# Substitutions in a minibinder against a rubrerythrin diiron-binding domain

The target is a rubrerythrin diiron-binding domain-containing protein from an Elusimicrobiota bacterium.

Target sequence: MPPTTGAPLTCRISDRYPHMDPKQLIQQLVNEESGDVSLYAREAELFARKIVDGRRIAETFSRFSAEEASHLKVLSAIAGGDVSIKRREIGVGSSLTLALKVHEERESDSIRLYNDLSASLEDQAHKIMLKGVIDQEKSHLETIRKYLKAIRASKREE

Starting binder: NKYMDRFFNKAVQYIKDTKVEKGLSDKLANKFISKLESAMRKSKTLRQLRLRVLDVFQQFKRALQ

Predicted starting complex, target first:
């Protein structure tokens, strides 16, 4: 009698991502976006008070917060309204440079996840809406990188 | 804004492609293309445009049912 295979056809953690349930991916993005809404808004308030001539970056972060919130509407539409908005409080640090580096990484990660979500969907209208979200995330990333470059150029004053 | 133009052009192309795929009338397709053109004219930012286009696409989907 031949043995049964040594393992059933098993779900490995690494197997979730090439054929990942789009709902799980949507929920992860919802969690990240709602975190970013709060984080950008709170940083905008802090940096308006704590950074010399900080009004411009505060306006930028406030705008980014509103834009991240609009991404939640797209995710909800794709999911048919079946998403849970849960977010943990994210601590706000007072370092502008550190905040920008964190956001550079988060925006880059979000772009990758949105591309993965788009690739997992068949509805072309949804893919187009996600392309608009990705383009906006890319615009955020460009702006963040410009600030980081400017800070490095003037780094004698911190 | 390069992202607004790119997004708008993709949205219009989706209506045109759907017209061909589903055999829609010129009148129906042009109605929704005009709604997209209005959305583009009314929007100053990519965020505004995306939200207006989402609404147009939801209307379009309902019109196809």
């Amino acid at each position: 009698m031949p043995p049964t295979t040594g393992a059933p056809l098993t779900c490995r953690i690494s197997d979730r991502y090439p054929h990942m349930d789009p709902k799980q991916l949507i929920q992860q993005l919802v969690n990240e976006e709602s975190g970013d809404v709060s984080l950008y808004a709170r940083e905008a308030e802090l940096f308006a008070r704590k950074i010399v001539d900080g009004r411009r970056i505060a306006e930028t972060f406030s705008r980014f917060s509103a834009e991240e919130a609009s991404h939640l509407k797209v995710l909800s539409a794709i999911a048919g309204g079946d998403v849970s908005i849960k977010r943990r409080e994210i601590g706000v640090g007072s370092s502008l440079t550190l905040a920008l580096k964190v956001h550079e990484e988060r925006e880059s990660d979000s772009i990758r996840l949105y591309n993965d979500l788009s690739a997992s969907l068949e509805d072309q209208a949804h893919k187009i809406m996600l392309k608009g979200v990705i383009d906006q995330e890319k615009s955020h990333l460009e702006t963040i990188r410009k600030y980081l470059k400017a800070i490095r150029a003037s780094k004698r004053e911190e | 804004n390069k992202y607004m133009d790119r997004f708008f052009n993709k949205a219009v192309q989706y209506i045109k492609d759907t017209k061909v795929e589903k055999g829609l009338s010129d009148k129906l397709a042009n109605k929704f293309i005009s709604k997209l053109e209005s959305a583009m004219r009314k929007s100053k930012t990519l965020r505004q445009l995306r939200l207006r286009v989402l609404d147009v696409f939801q209307q379009f989907k309902r019109a196809l049912q």

All structures here are computed, so every effect on binding is a prediction rather than a measurement.

## Step 1: Y3Q

When it comes to Y3Q, predicted binding gets worse. Tyr3, in the binder's first helix, lies against target Asp135, Lys138 and Ser139 and hydrogen-bonds to Glu142. The smaller glutamine only grazes Asp135, and binder Arg6 loses its salt bridge to that residue, which together may explain the decline. The starting design remains the best so far.

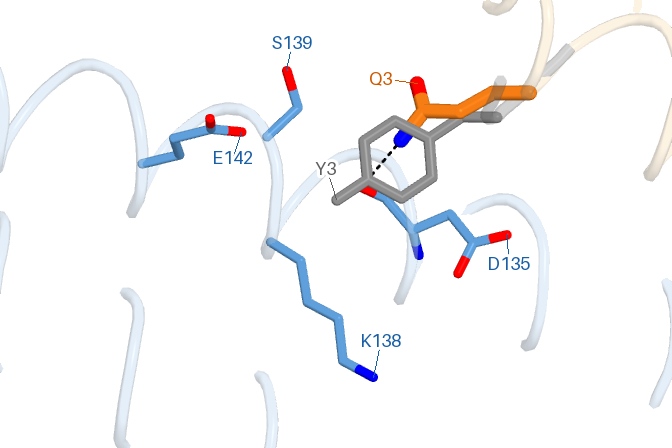
Y3Q beside Asp135, Lys138, Ser139 and Glu142, with the old side chain gray, the new one orange and target residues blue. Each close-up shows one of several predicted models, with close polar atoms joined by dashes; a bond that most other predictions lack is treated as absent in the text.

## Step 2: Y3F

Once Y3F is introduced, the binder is predicted to be much weaker, with no reliable placement on the target. Phenylalanine keeps the ring but lacks the hydroxyl, so it cannot hydrogen-bond to target Glu142. A wholly nonpolar side chain may suit this polar patch poorly. Tyr3 stays.

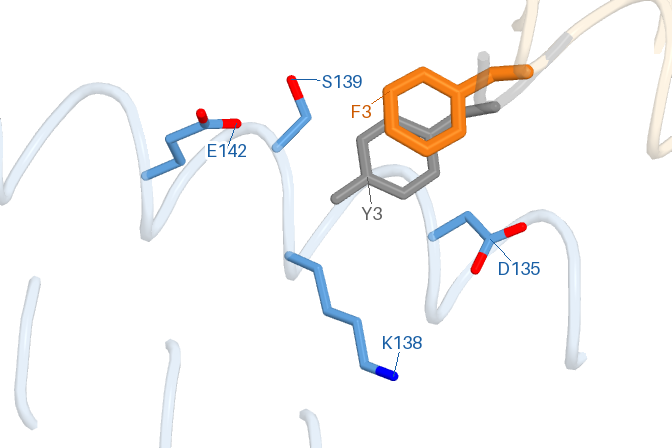
Y3F with target Asp135, Lys138, Ser139 and Glu142.

## Step 3: F7V

The F7V change seems to hurt predicted binding badly, leaving the binding mode uncertain. Phe7, in the first helix, rests on target Ile128, Met129 and Gly132. Valine is probably too short to cover this nonpolar surface, and it also favors helices less. Phe7 is retained.

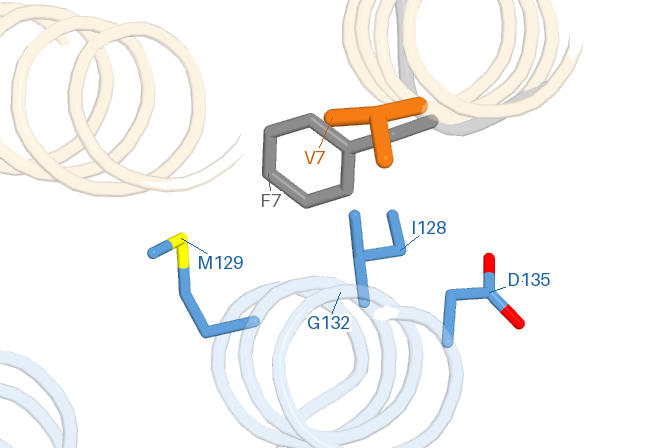
F7V laid onto the earlier pose, with target Ile128, Met129, Gly132 and Asp135.

## Step 4: K2G and R6Y

Modeling suggests that, with K2G and R6Y, the binder loses much of its affinity, and no convincing complex forms. In the first helix, Lys2 makes a salt bridge with target Glu142, while Arg6 makes one with Asp135 despite the like charge of nearby Lys131. Neither replacement can pair with an acid this way, and glycine may loosen the helix. Their effects cannot be separated, and both are dropped.

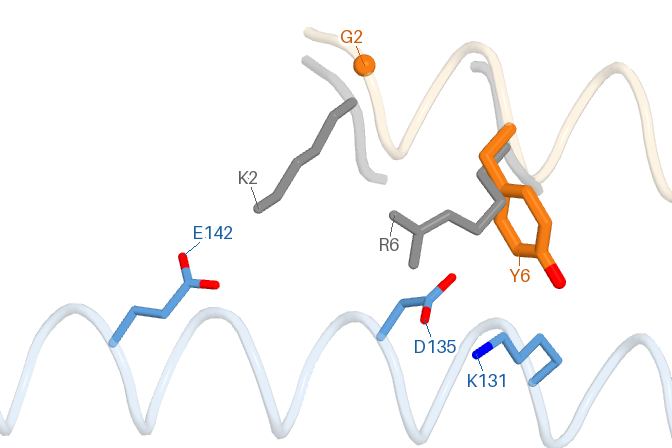
K2G and R6Y laid onto the earlier pose, with target Lys131, Asp135 and Glu142.

## Step 5: R47W

The expected effect of R47W on affinity is strongly detrimental, and the binder's position becomes uncertain. Arg47, in the third helix, lies along target Glu67 and Ser70. A flexible, positive side chain plausibly suits this polar, acidic spot better than a rigid indole. Arg47 stays.

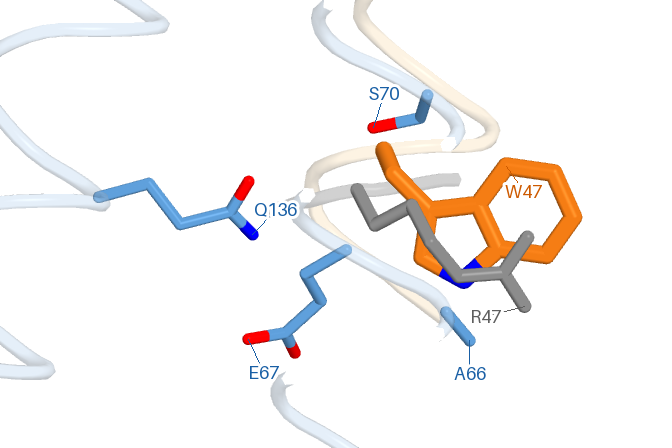
R47W with target Ala66, Glu67, Ser70 and Gln136.

## Step 6: Y3H and F57L

With Y3H and F57L together, predicted binding gets far worse, and no dependable pose emerges. Histidine has less reach than tyrosine toward target Glu142. Leucine offers less surface than Phe57, which sits in the third helix against target Ala125, Ile128 and Met129. Either loss could be responsible, and neither substitution is kept.

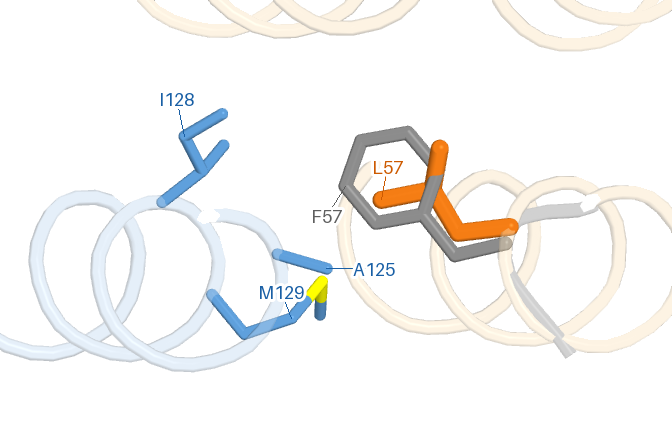
F57L laid onto the earlier pose, with target Ala125, Ile128 and Met129.

## Step 7: Y3Q and L28K

Once Y3Q and L28K are introduced, the binder is predicted to bind more tightly. Gln3 gives up tyrosine's contacts for a hydrogen bond to the backbone of target Asp135. Binder Arg47 gains contact with target Ala66, while Arg6 loses its salt bridge and Phe7 loses touch with target Gly132.

Y3Q alone was unfavorable in step 1, so L28K appears to make the difference. The contacts do not show how, since neither leucine nor lysine at this second-helix position steadily touches the target. The pair gives the best design so far.

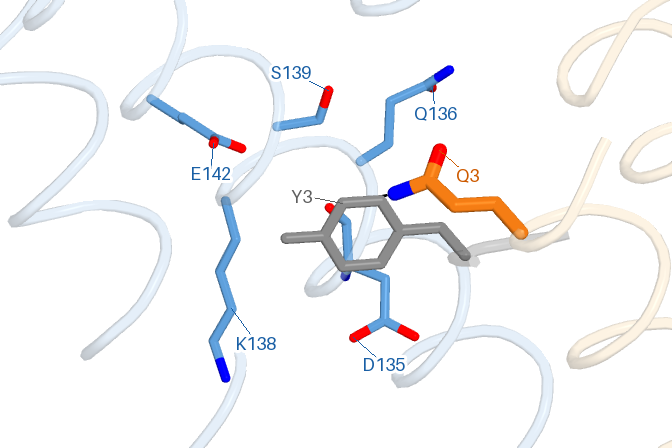
Y3Q with target Asp135, Gln136, Lys138, Ser139 and Glu142.

## Step 8: K10R

The K10R change seems to help predicted binding. Lys10, in the first helix, rests against target Lys131. Arginine keeps that contact and adds a salt bridge to target Asp135, and binder Arg6 regains its own bridge there. The longer reach and broad guanidinium group probably gain enough from the aspartate to offset the nearby positive charge of Lys131. K10R is carried forward.

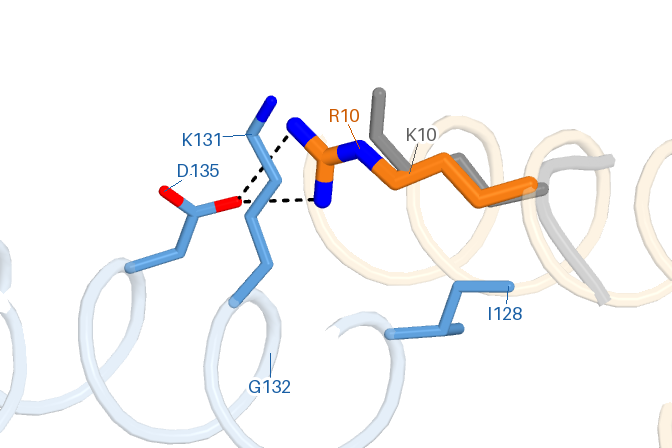
K10R with target Ile128, Lys131, Gly132 and Asp135.

## Step 9: L46F and L54K

Modeling suggests that, with L46F and L54K, the binder loses a great deal of affinity and has no trustworthy pose. Both positions are in the third helix, where Leu46 touches target Gln136 and Leu54 sits on Ala77 and Met129. Phenylalanine adds bulk, while lysine brings a charge to a nonpolar patch where burial is likely costly. This step alone cannot apportion the loss, and the pair is dropped.

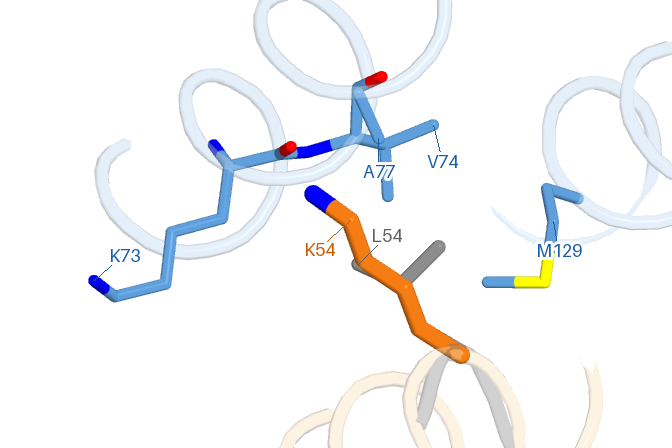
L54K laid onto the earlier pose, with target Lys73, Val74, Ala77 and Met129.

## Step 10: L46F

The expected effect of L46F alone on affinity is beneficial. Where leucine touches only target Gln136, the ring spreads across Gly132, Asp135 and Gln136, probably using the room left by glycine's lack of a side chain. Binder Gln3 gains a hydrogen bond to target Ser139, and Phe7 returns to Gly132. Binder Arg50 trades packing against target His71 and Val74 for a hydrogen bond to His71.

L46F joins the best design so far, and the result points to L54K as the cause of the loss in step 9.

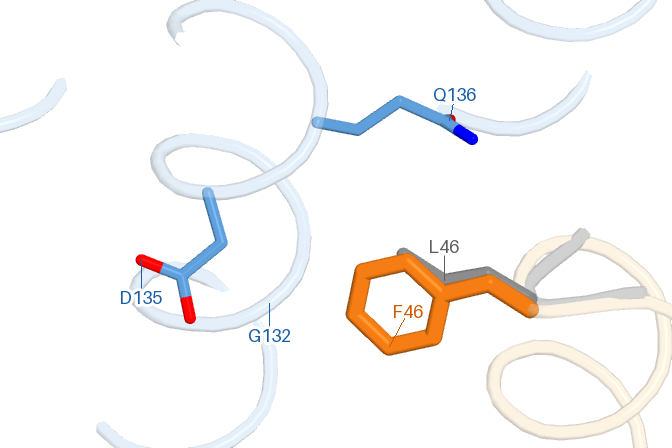
L46F with target Gly132, Asp135 and Gln136.

## Step 11: N9K

When it comes to N9K, predicted binding stays about where it was. Neither asparagine nor lysine at this first-helix position makes lasting contact with the target, so the added charge apparently finds no partner. Asn9 stays.

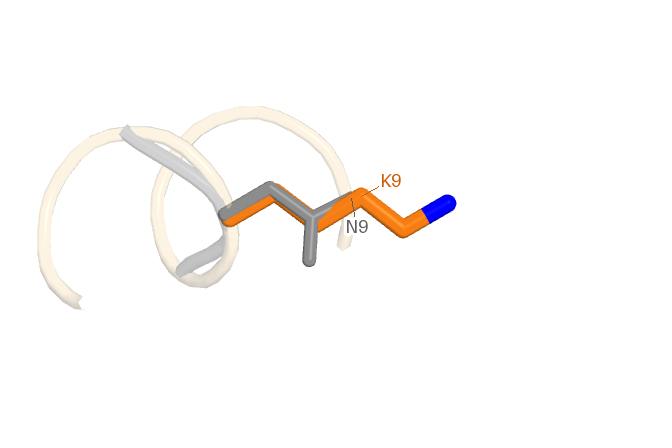
N9K, with no target residue close enough to be drawn.

## Step 12: F57W

Once F57W is introduced, the binder is predicted to be far weaker and cannot be placed reliably. Phe57 fits against target Ala125, Ile128 and Met129, and the larger indole may crowd them. The leucine of step 6 also fared badly, though alongside another substitution. Phe57 is retained.

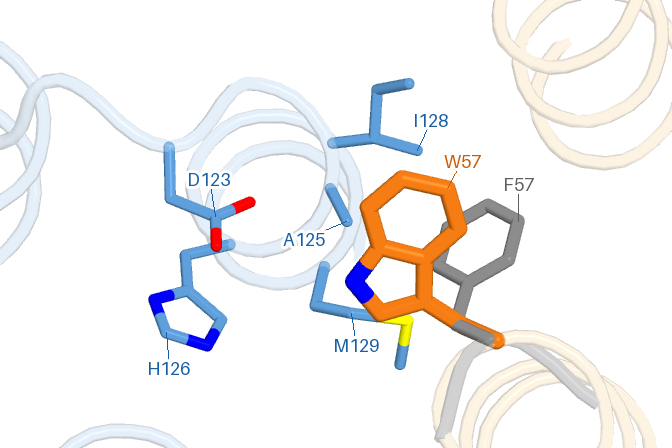
F57W laid onto the earlier pose, with target Asp123, Ala125, His126, Ile128 and Met129.

## Step 13: F7M

The F7M change seems to hurt predicted binding greatly. Methionine only brushes target Ile128, Met129 and Gly132, where the ring sits firmly. Binder Arg10 and Arg50 pick up target Ile128 and Val74 respectively, but Gln3 loses its bond to Ser139, Phe46 leaves Asp135, and Arg50 leaves Gly132. In this design, the slimmer side chain apparently unsettles its neighbors as well. Phe7 stays.

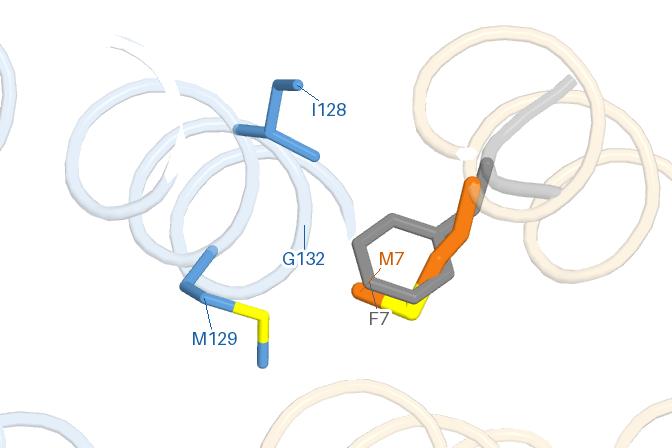
F7M with target Ile128, Met129 and Gly132.

## Step 14: Q58E

Modeling suggests that, with Q58E, the binder roughly retains its affinity. Glutamine and glutamate at this third-helix position both just skim target Ala77, so the charge probably matters little at the edge of the interface. Gln58 stays.

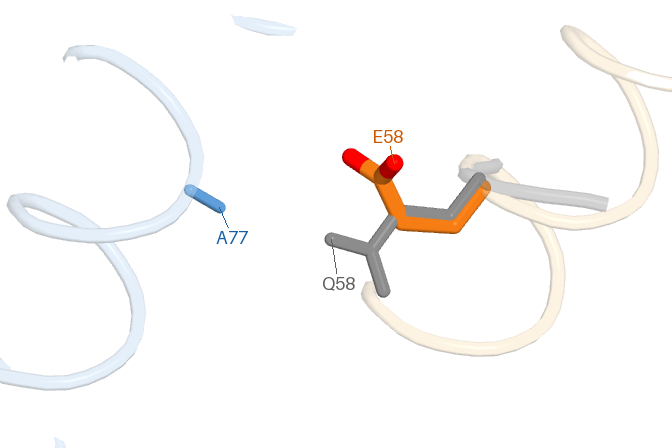
Q58E with target Ala77.

## Step 15: Q3N and R50I

The expected effect of Q3N with R50I on affinity is beneficial. Gln3 hydrogen-bonds to target Ser139 and the Asp135 backbone, whereas asparagine touches them only lightly. Arg50, in the third helix, hydrogen-bonds to target Ser70, His71 and Gln136 and lies against Gly132 and Gln136. Isoleucine makes only light contact with Val74, Met129, Gly132, Val133 and Gln136.

The contacts alone do not explain the gain. Isoleucine's largely nonpolar surroundings may favor an uncharged side chain, but neither substitution is tested alone. Both enter the best design so far.

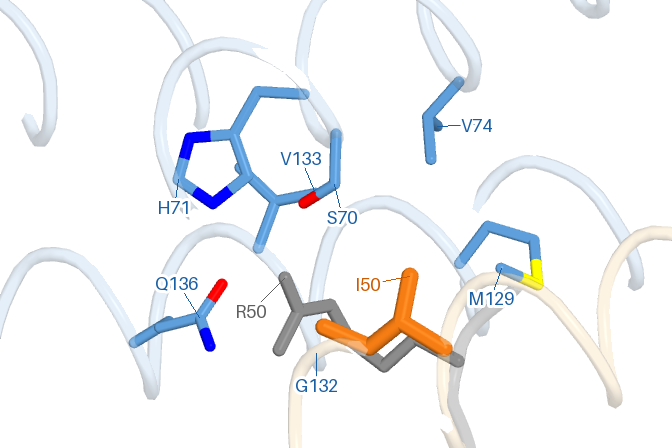
R50I with target Ser70, His71, Val74, Met129, Gly132, Val133 and Gln136.

## Step 16: F7M

When it comes to F7M in this design, predicted binding stays about the same. Methionine loses the ring's contact with target Gly132 but now sits properly on Ile128 and Met129. Binder Asn3 gains a hydrogen bond to target Ser139, Val53 reaches Met129, and Arg10 no longer has its charge close to Lys131. The contrast with step 13 suggests that Q3N, R50I or both let the interface accommodate methionine. With no clear gain, Phe7 is kept.

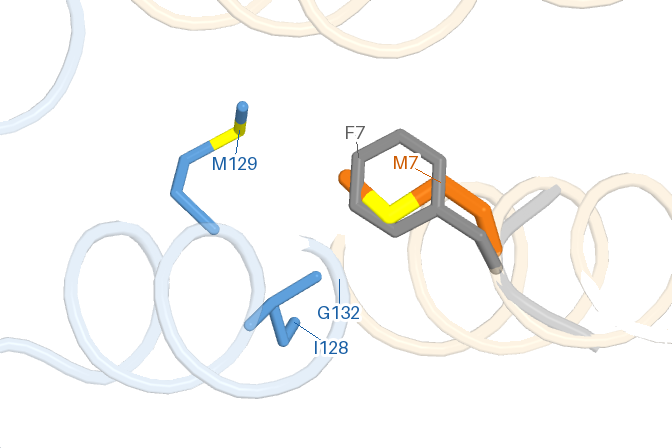
F7M with target Ile128, Met129 and Gly132.

## The final design

The best design overall comes from step 15 and differs from the start by Y3N, K10R, L28K, L46F and R50I. It is predicted to bind far better than the starting design, and its interface is modeled with confidence.

Final binder: NKNMDRFFNRAVQYIKDTKVEKGLSDKKANKFISKLESAMRKSKTFRQLILRVLDVFQQFKRALQ

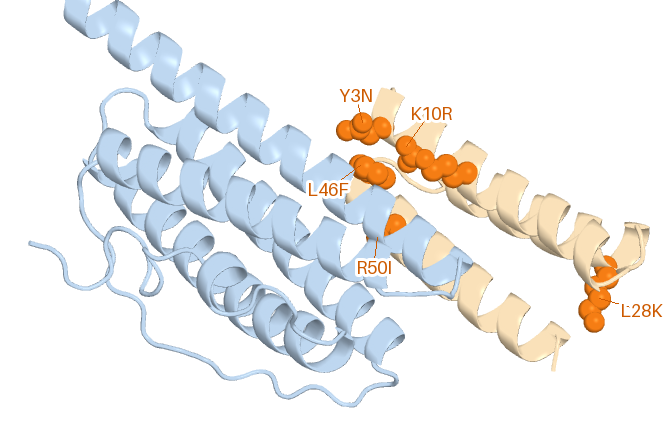
The final complex, with the target pale blue, the binder pale orange and side chains that differ from the start as orange spheres.

## What this target wants from a binder

The predictions favor a nonpolar core, supplied by the binder's first and third helices, around target Ile128 and Met129. Binder Phe7 and Phe57 cover both residues, Tyr14 lies on Gln124, Ala125 and Ile128, and Leu54 spans Val74, Ala77 and Met129. Phenylalanine is also favored over leucine at binder position 46, across target Gly132, Asp135 and Gln136.

Around this core, the models favor positive side chains near the target's acids: binder Arg10 pairs with Asp135, Arg47 lies along Ala66, Glu67 and Ser70, and Lys61 pairs with Asp123. Binder Leu51 adds packing against target Ser70 and Lys73. Asn3 and Ile50 are supported only as a pair, and Lys28 appears to help without steady contact.

The predictions argue against phenylalanine at binder position 3, valine at 7, tryptophan at 47 or 57, and lysine at 54. Methionine at 7 is tolerated only in the design carrying Asn3 and Ile50, and the charges tried at 9 and 58 make little predicted difference.